# Sequence variants of a helical minibinder against a PC4 C-terminal domain-like protein

## Target and starting design

The target was a transcriptional coactivator p15 (PC4) C-terminal domain-containing protein from Betaproteobacteria; the sequence used may be a single domain of it. PC4-type proteins are known for binding single-stranded DNA. No binding measurement informs this text: structures and outcomes alike are computed.

Target sequence: MPNREESRETTANNSAPLAVRKSETAEVRVSRSTWKGREVVDIRIWYQPALGADFVPSRKGLTIDAGKAPELIAMLSEVC

The site combined two kinds of surface. One was the target's C-terminal helix, where L72, M75, L76 and V79 offered greasy packing and K68, E71 and E78 offered charge. The other was a set of strands, including V28, I43, R44 and the edge segment G61 to D65, whose backbone was open to hydrogen bonding.

The binder was an 84-residue minibinder of four helices with a short strand between the first two.

Starting design: SARARFNAALASLYENVSDLYGEPEDLSEENRRKVDRLMERVRRRYGDLSPEYRRFLYRLLGAFIIIFGIGALEALRRRAARLQ

Here is the predicted structure of the unmutated complex.
């Protein structure tokens, strides 16, 4: 059961987001997009609401300006 | 100072993180205890935070545990120790 995925070399704006499996019906996705001219990174649990359904985003996540993602990692490392 | 730098970094994140999940009720008792310990370590090392920033940091840590699991925090700690 992977609960650690730190290969964050994603920059593909037109590609599928990177996903790390949490369970058979849930995964963490890291995706990049543009919002009002700014690049943002969304980190969020996506899940299947029913067997065979498409994955949908849950409320469990956060969005951060892409330029601040390294700062987020540094903060988490500092606190831990 | 280290306190000033920590507060500035936290303020920067506060302004640049959105859609943050963080209802206190969503953490298990075990996970709440772990976040409480981290928050106390922050208080000891960097001093008291404003209530607003304390709540934000609490929510950020809680969301990280919910999204990535508690083992991800341990992995970050080991990595940070190696880089010092």
């Amino acid at each position: 059961m992977p609960n650690r995925e730190e290969s964050r070399e994603t920059t593909a704006n037109n590609s599928a987001p990177l996903a790390v499996r949490k369970s058979e019906t849930a995964e963490v996705r890291v995706s990049r997009s543009t919002w009002k001219g700014r690049e943002v990174v969304d980190i969020r649990i996506w899940y299947q609401p029913a067997l065979g359904a498409d994955f949908v985003p849950s409320r469990k996540g956060l969005t951060i300006d892409a330029g601040k993602a390294p700062e987020l990692i540094a903060m988490l490392s500092e606190v831990c | 100072s280290a306190r000033a730098r920590f507060n500035a970094a936290l303020a920067s994140l506060y302004e640049n993180v959105s859609d943050l999940y963080g209802e206190p009720e969503d953490l298990s008792e075990e996970n709440r205890r772990k976040v409480d310990r981290l928050m106390e370590r922050v208080r000891r090392r960097y001093g008291d935070l404003s209530p607003e920033y304390r709540r934000f940091l609490y929510r950020l840590l809680g969301a990280f545990i919910i999204i990535f699991g508690i083992g991800a925090l341990e992995a970050l700690r080991r990595r940070a120790a190696r880089l010092q």

In the starting model, binder residues F6, L10 and L13 on helix 1 packed against the target helix. Binder residues 16 to 21 ran along the target's edge segment, with backbone pairing to G61, T63 and D65. Helices 2 and 3 covered V79 and the strand face, and helix 4 touched C80. This design was the first parent.

## D19W and R41M

This variant changed strand residue D19 and helix 2 residue R41. Its predicted affinity was lower, and the starting design stayed the parent. D19 had formed a salt bridge with target R44, although it also sat near the like-charged D42. W19 kept only a backbone pairing with T63, and M41 lost the side-chain hydrogen bonds that R41 made to the backbone of V79 and C80. The lost polar contacts probably contributed, but the two mutations were not separated.

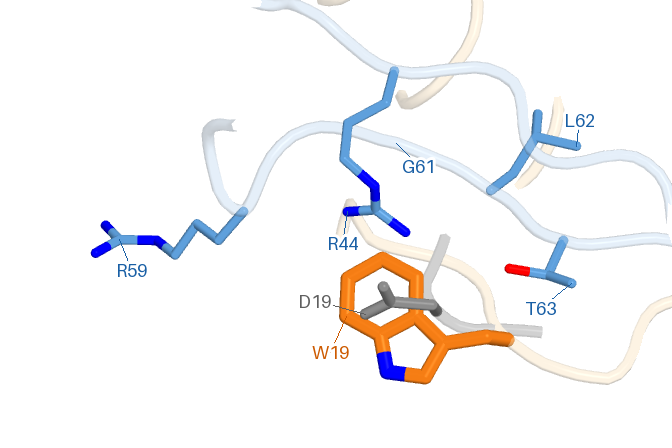
Close-up of D19W with target residues R44, R59, G61, L62 and T63; the old side chain is gray, the new one orange and the target's residues blue. In every panel, a dashed line is a polar contact in that particular model; only those that persist from model to model count as bonds in the text.

## L38E, L61F and G71D

Here one mutation fell on helix 2, one on helix 3 and one in the loop before helix 4. Together they were predicted to be strongly deleterious, so the parent was unchanged. L38 and L61 had both packed on target V79, while G71 had no steady contact. The variant's modelled pose was too uncertain to read new contacts from. Placing a charged glutamate at a greasy contact is a plausible cause, though not an isolated one.

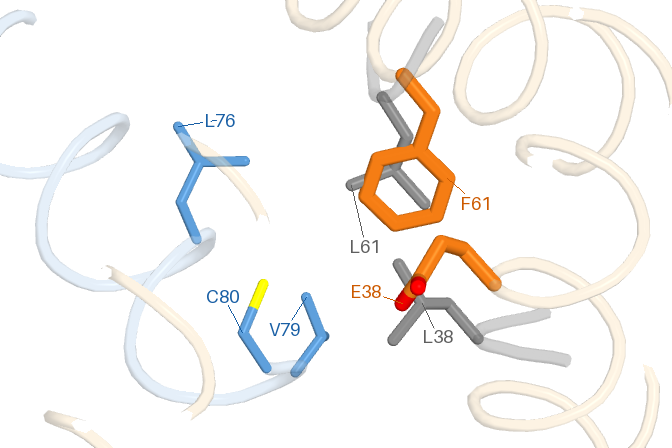
Close-up of L61F and L38E with target residues L76, V79 and C80.

## S18E and D19E

Two neighboring strand residues became glutamate. The result was a predicted loss, and the parent stayed as it was. E18 retained the backbone pairing with T63 that S18 had made. E19 kept the negative charge of D19 but made only marginal contact with R44, without the earlier salt bridge. That loss may explain the result, since the backbone pairing survived.

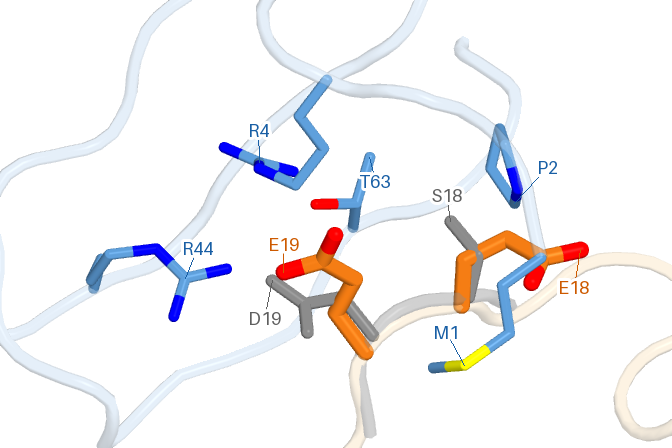
Close-up of D19E and S18E with target residues M1, P2, R4, R44 and T63.

## L20R and R45Q

This variant altered strand residue L20 and helix 2 residue R45. Predicted affinity was much lower, and the parent did not change. L20 had packed on target L62, whereas R20 only grazed R59 and G61. Q45 lost the salt bridge to E78, and N16 lost its contacts with D65. A charged side chain replacing a greasy one beside L62 is a likely contributor, but the variant did not test it alone.

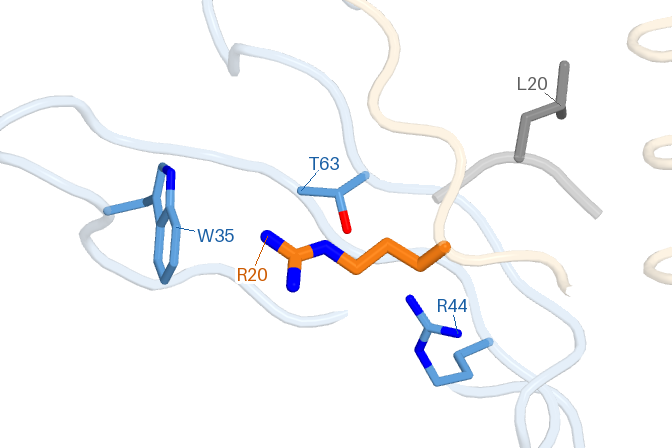
Close-up of L20R, with the old binder laid onto the new pose and target residues W35, R44 and T63 drawn.

## R45H

Tested alone, this helix 2 mutation was predicted to be neutral, and the parent was retained. R45 had formed a salt bridge with target E78; H45 made no steady contact. The salt bridge therefore seemed to add little in the model, perhaps because it was readily replaced by water.

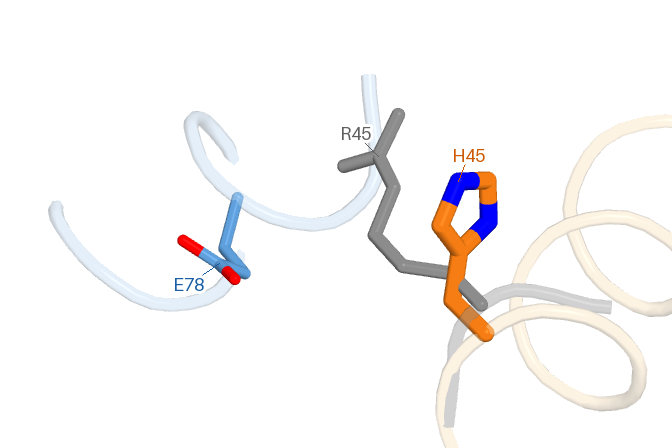
Close-up of R45H with target residue E78.

## I66D

This single mutation on helix 3 was predicted to be deleterious, leaving the parent in place. I66 had packed on target K60 while its backbone hydrogen-bonded to K22. D66 kept the backbone bond and gained a salt bridge with K60, so the local contacts do not account for the predicted loss. Elsewhere, N16 no longer packed on D65 and R45 lost its salt bridge with E78.

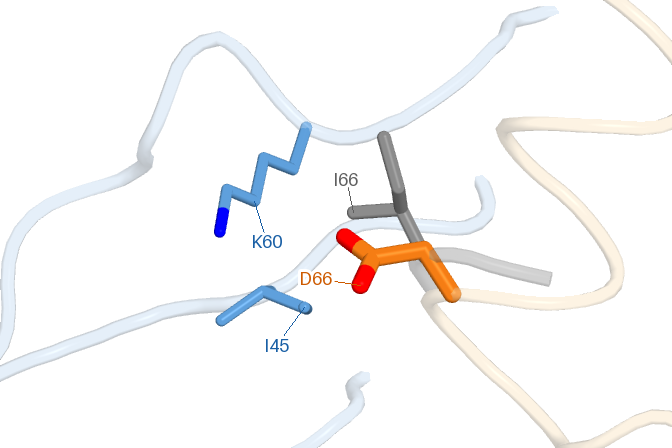
Close-up of I66D with target residues I45 and K60.

## S12A, S18I and D19Y

One helix 1 residue and two strand residues changed together. The combination brought a predicted gain, and all three mutations entered the parent. A12 exchanged hydrogen bonds to K68 and E71 for packing on K68. I18 kept the backbone pairing with T63 and added packing on W35, R38, V40 and T63. Y19 gave up the salt bridge with R44 but packed on R44 and G61, and its side chain hydrogen-bonded to the backbone of R59. The larger side chains on the strand probably helped by covering more of the target, though the shares of the three were not resolved.

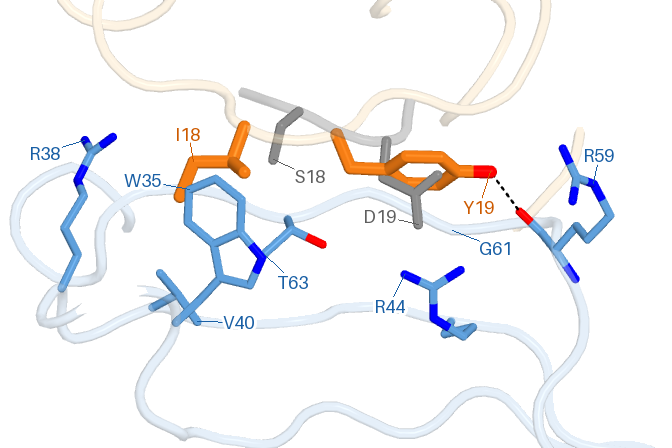
Close-up of D19Y and S18I with target residues W35, R38, V40, R44, R59, G61 and T63.

## V17I

Extending this loop residue by one carbon was predicted to be neutral, and V17 stayed in the parent. Both side chains packed on target I64. The similarity of the two greasy residues fits the absence of a predicted change.

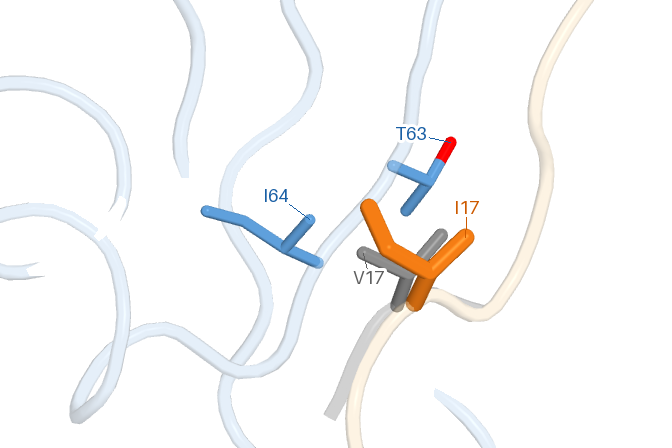
Close-up of V17I with target residues T63 and I64.

## I70P

This mutation lay in the loop between helices 3 and 4. It was predicted to be beneficial and joined the parent. I70 had no steady target contact, and P70 came only marginally near V20, so contacts explain little. Proline's rigidity may have suited the loop.

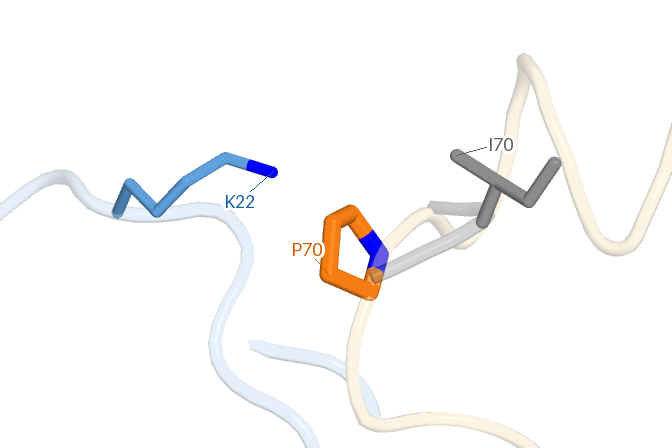
Close-up of I70P, with the old binder laid onto the new pose and target residue K22 drawn.

## Y19D

Here strand residue 19 alone returned to aspartate. Predicted affinity fell, and Y19 remained in the parent. D19 regained the salt bridge with R44 and kept the backbone pairing with T63, but the packing on R44 and G61 and the side-chain hydrogen bond to the backbone of R59 were gone. In the predictions, the broad aromatic contact appears to be worth more here than the single charge pair.

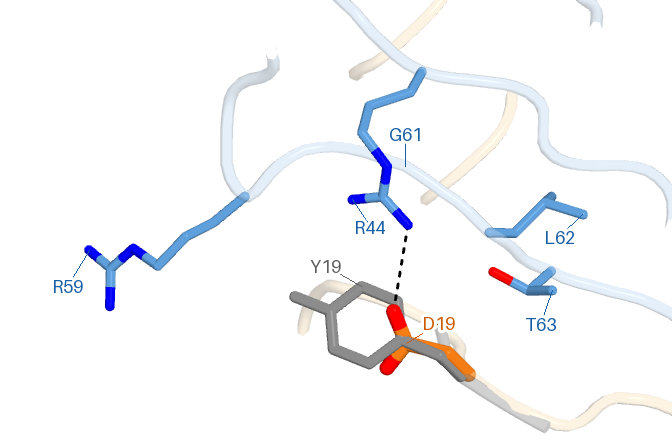
Close-up of Y19D with target residues R44, R59, G61, L62 and T63.

## A9L, V17T and F68S

These mutations touched helix 1, the loop before the strand, and helix 3. Their combined effect was predicted to be neutral, and none was adopted. L9 gained packing on E71, A74 and M75, whereas T17 kept I64 but lost L62. S68 gave up the packing of F68 on V28, I43, I45, G61 and L62. New greasy contacts at position 9 may have offset the loss at 68, but the separate effects remain unknown.

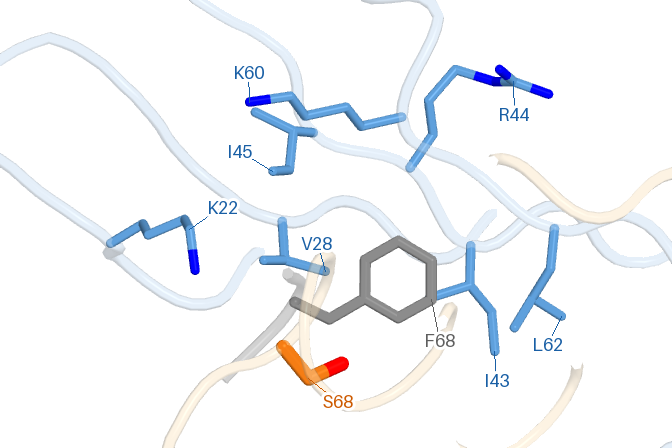
Close-up of F68S with target residues K22, V28, I43, R44, I45, K60 and L62.

## L57V, A80R and R82G

One mutation on helix 3 and two on helix 4 made up this variant. It carried a predicted loss, so the parent stood. R80 gained a salt bridge with E78 and contacts with S77, while L57 and R82 had made only marginal contacts before they were changed. The contacts do not explain why the prediction worsened.

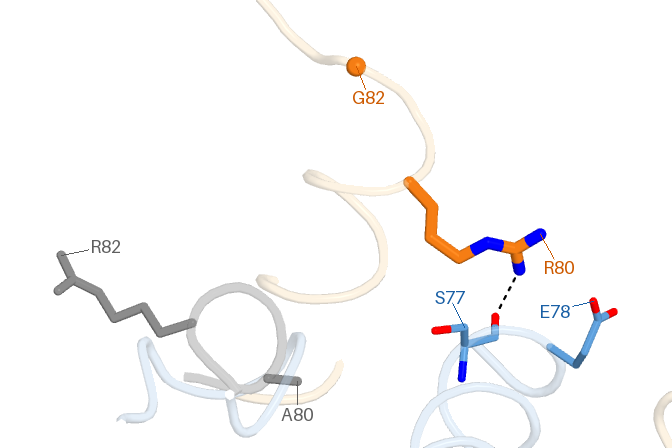
Close-up of A80R and R82G, with the old binder laid onto the new pose and target residues S77 and E78 drawn.

## I66P

Position 66 on helix 3 was changed again, this time to proline. The mutation was predicted to be deleterious, and I66 was kept. In this parent I66 had no steady target contact, and P66 only brushed K22. The cause may lie within the binder, because proline commonly disrupts helices.

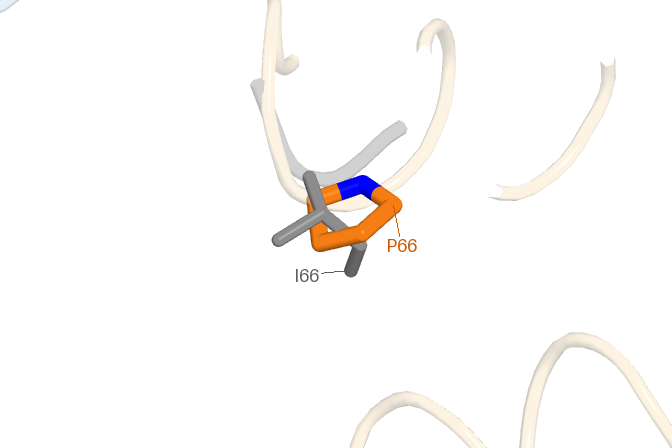
Close-up of I66P, with no target residue close enough to be drawn.

## I18R, L20S and Y21F

Three residues in and just after the strand changed at once. Predicted affinity dropped sharply, and the parent was unaltered. R18 still packed on W35 but sat near the like-charged R38, and S20 lost the packing of L20 on L62. F21 kept contact with K60 and G61 without the backbone pairing to G61. Charge repulsion and lost greasy packing probably both mattered, but they were not separated.

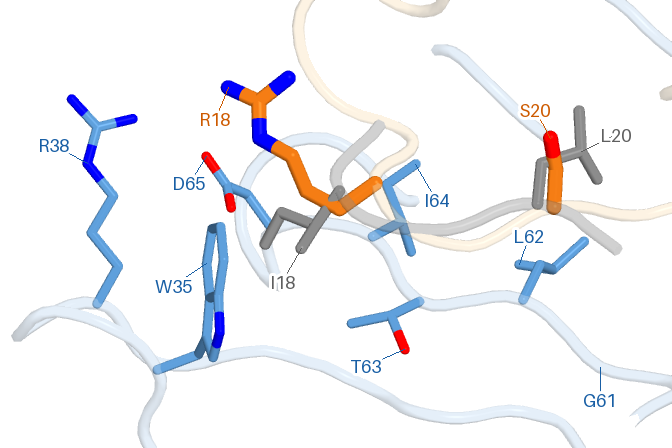
Close-up of I18R and L20S with target residues W35, R38, G61, L62, T63, I64 and D65.

## L10M and R79Y

This variant paired a helix 1 mutation with one on helix 4. It showed a predicted gain, and both mutations were taken into the parent. M10 packed on target M75 just as L10 had. R79 had packed on V30 and hydrogen-bonded to its backbone; Y79 packed on L18, V30, S31 and R32, with side-chain hydrogen bonds to the backbone of S15 and R32. The wider aromatic contact is the likelier source of the predicted gain, though neither mutation was tested alone.

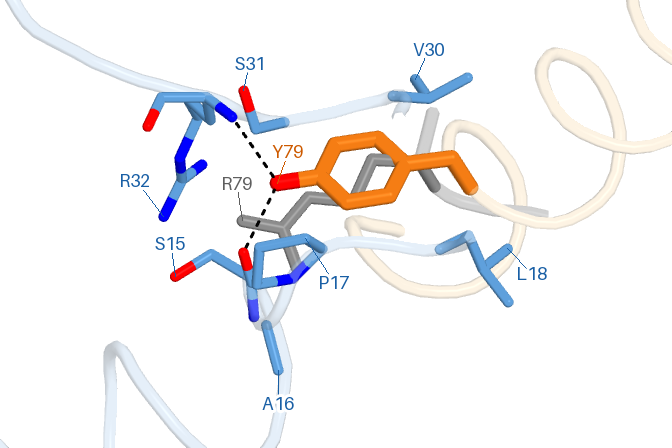
Close-up of R79Y with target residues S15, A16, P17, L18, V30, S31 and R32.

## L20R and L76M

Arginine was tried again at strand position 20, now with a methionine on helix 4. The pair was predicted to be strongly deleterious, and the parent held. R20 lost the packing on L62 and lay close to the like-charged R44. M76 still packed on I43 and I73, exchanging L72 for V30 and V41. Repulsion at position 20 is a reasonable explanation, although L76M was not assessed separately.

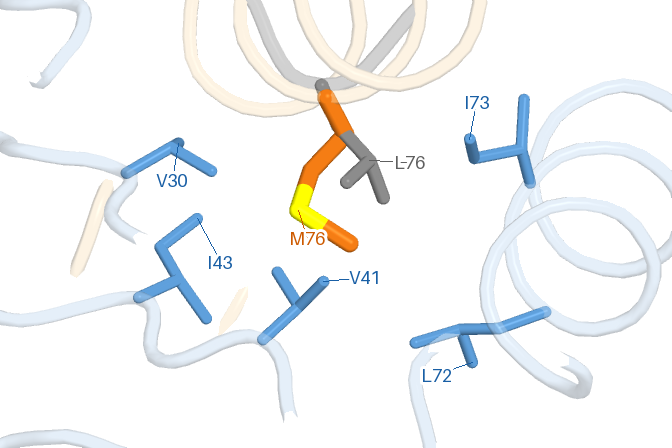
Close-up of L76M with target residues V30, V41, I43, L72 and I73.

## I18S, Y19D and Y79R

This variant returned three positions to their starting residues. It suffered a large predicted loss, and the parent kept I18, Y19 and Y79. S18 retained only backbone pairing with T63, D19 regained the R44 salt bridge but again lay near D42, and R79 had no steady contact. The pose also shifted, and F64 lost its packing on I43 and L62. Loss of greasy and aromatic packing is the probable common factor.

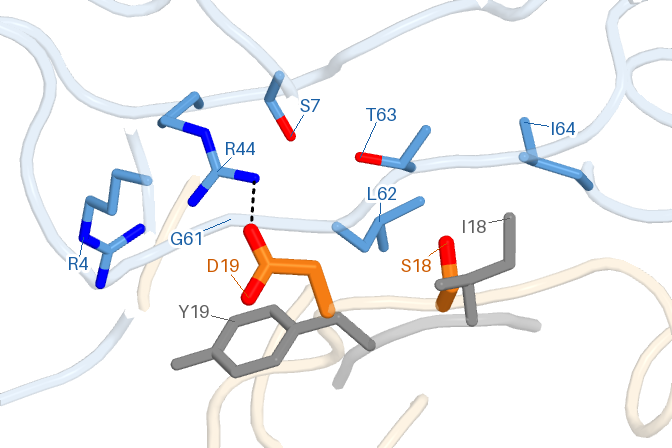
Close-up of Y19D and I18S with target residues R4, S7, R44, G61, L62, T63 and I64.

## L20T and Y79I

The strand residue L20 and the helix 4 residue Y79 changed together. Predicted affinity was far lower, and neither mutation was accepted. T20 barely reached G61 and L62. I79 packed on L18, V30 and V41 but could not replace the tyrosine's side-chain hydrogen bonds to the backbone of S15 and R32. A smaller, more polar residue at 20 and a nonpolar one at 79 may each have contributed to the predicted loss.

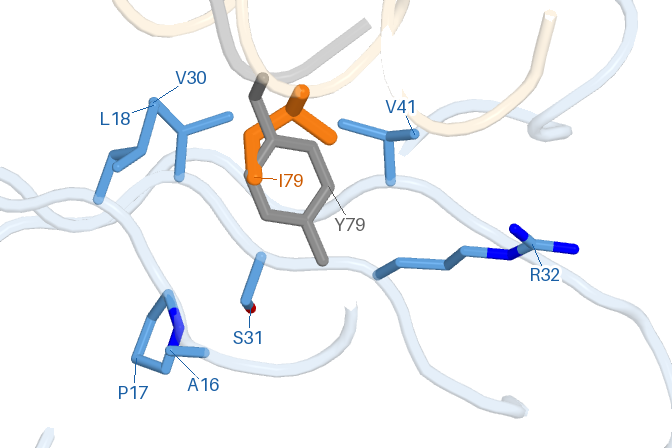
Close-up of Y79I with target residues A16, P17, L18, V30, S31, R32 and V41.

## Final design

The best design overall was the parent carrying L10M, S12A, S18I, D19Y, I70P and R79Y. Its predicted affinity was far higher than that of the starting design, and its modelled interface was confident. Whether it binds in reality is unknown.

Final design: SARARFNAAMAALYENVIYLYGEPEDLSEENRRKVDRLMERVRRRYGDLSPEYRRFLYRLLGAFIIIFGPGALEALRRYAARLQ

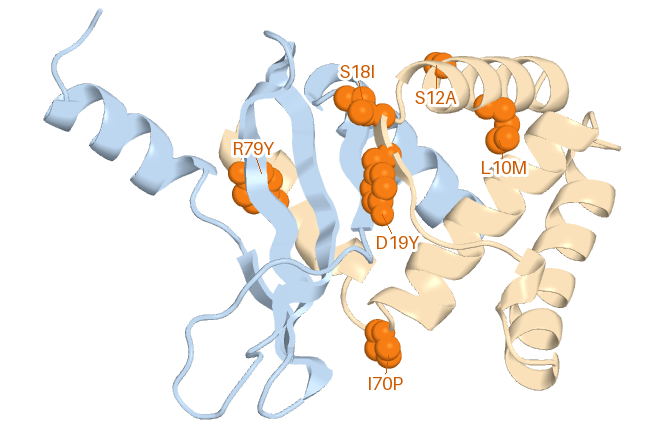
The whole final complex, with the target pale blue, the binder pale orange and the side chains that differ from the start shown as orange spheres.

## What this target wants from a binder

The predictions favored a binder strand that pairs with the target's G61 to T63 edge and also fills the surface around it. Position 19 gave the clearest lesson: tyrosine was predicted to outperform aspartate when tested alone, despite aspartate's salt bridge with R44. Tryptophan and glutamate also accompanied predicted losses there, so neither size nor charge alone was enough.

Position 20 appeared to need a greasy side chain against L62. Arginine, serine and threonine all came with large predicted losses, though always beside other mutations. Isoleucine at 18 was favored in the same qualified sense, with serine, glutamate and arginine found in combinations that were predicted to be weaker. Position 17 was predicted to tolerate valine or isoleucine.

On helix 4, tyrosine at 79 was the favored choice, combining packing on L18 and V30 with hydrogen bonds to the target backbone; arginine and isoleucine fared worse in the predictions, again in combinations. On helix 1, greasy residues at 6, 10 and 13 met the target helix around M75 in the final model, but they were barely tested.

The predictions favor keeping isoleucine at position 66 rather than aspartate or proline, while proline suited the loop at 70. They advise against putting charge where L20 meets L62, and against relying on a salt bridge as a substitute for packing: losing the one from R45 to E78 had no apparent predicted cost, and gaining one at 66 did not help.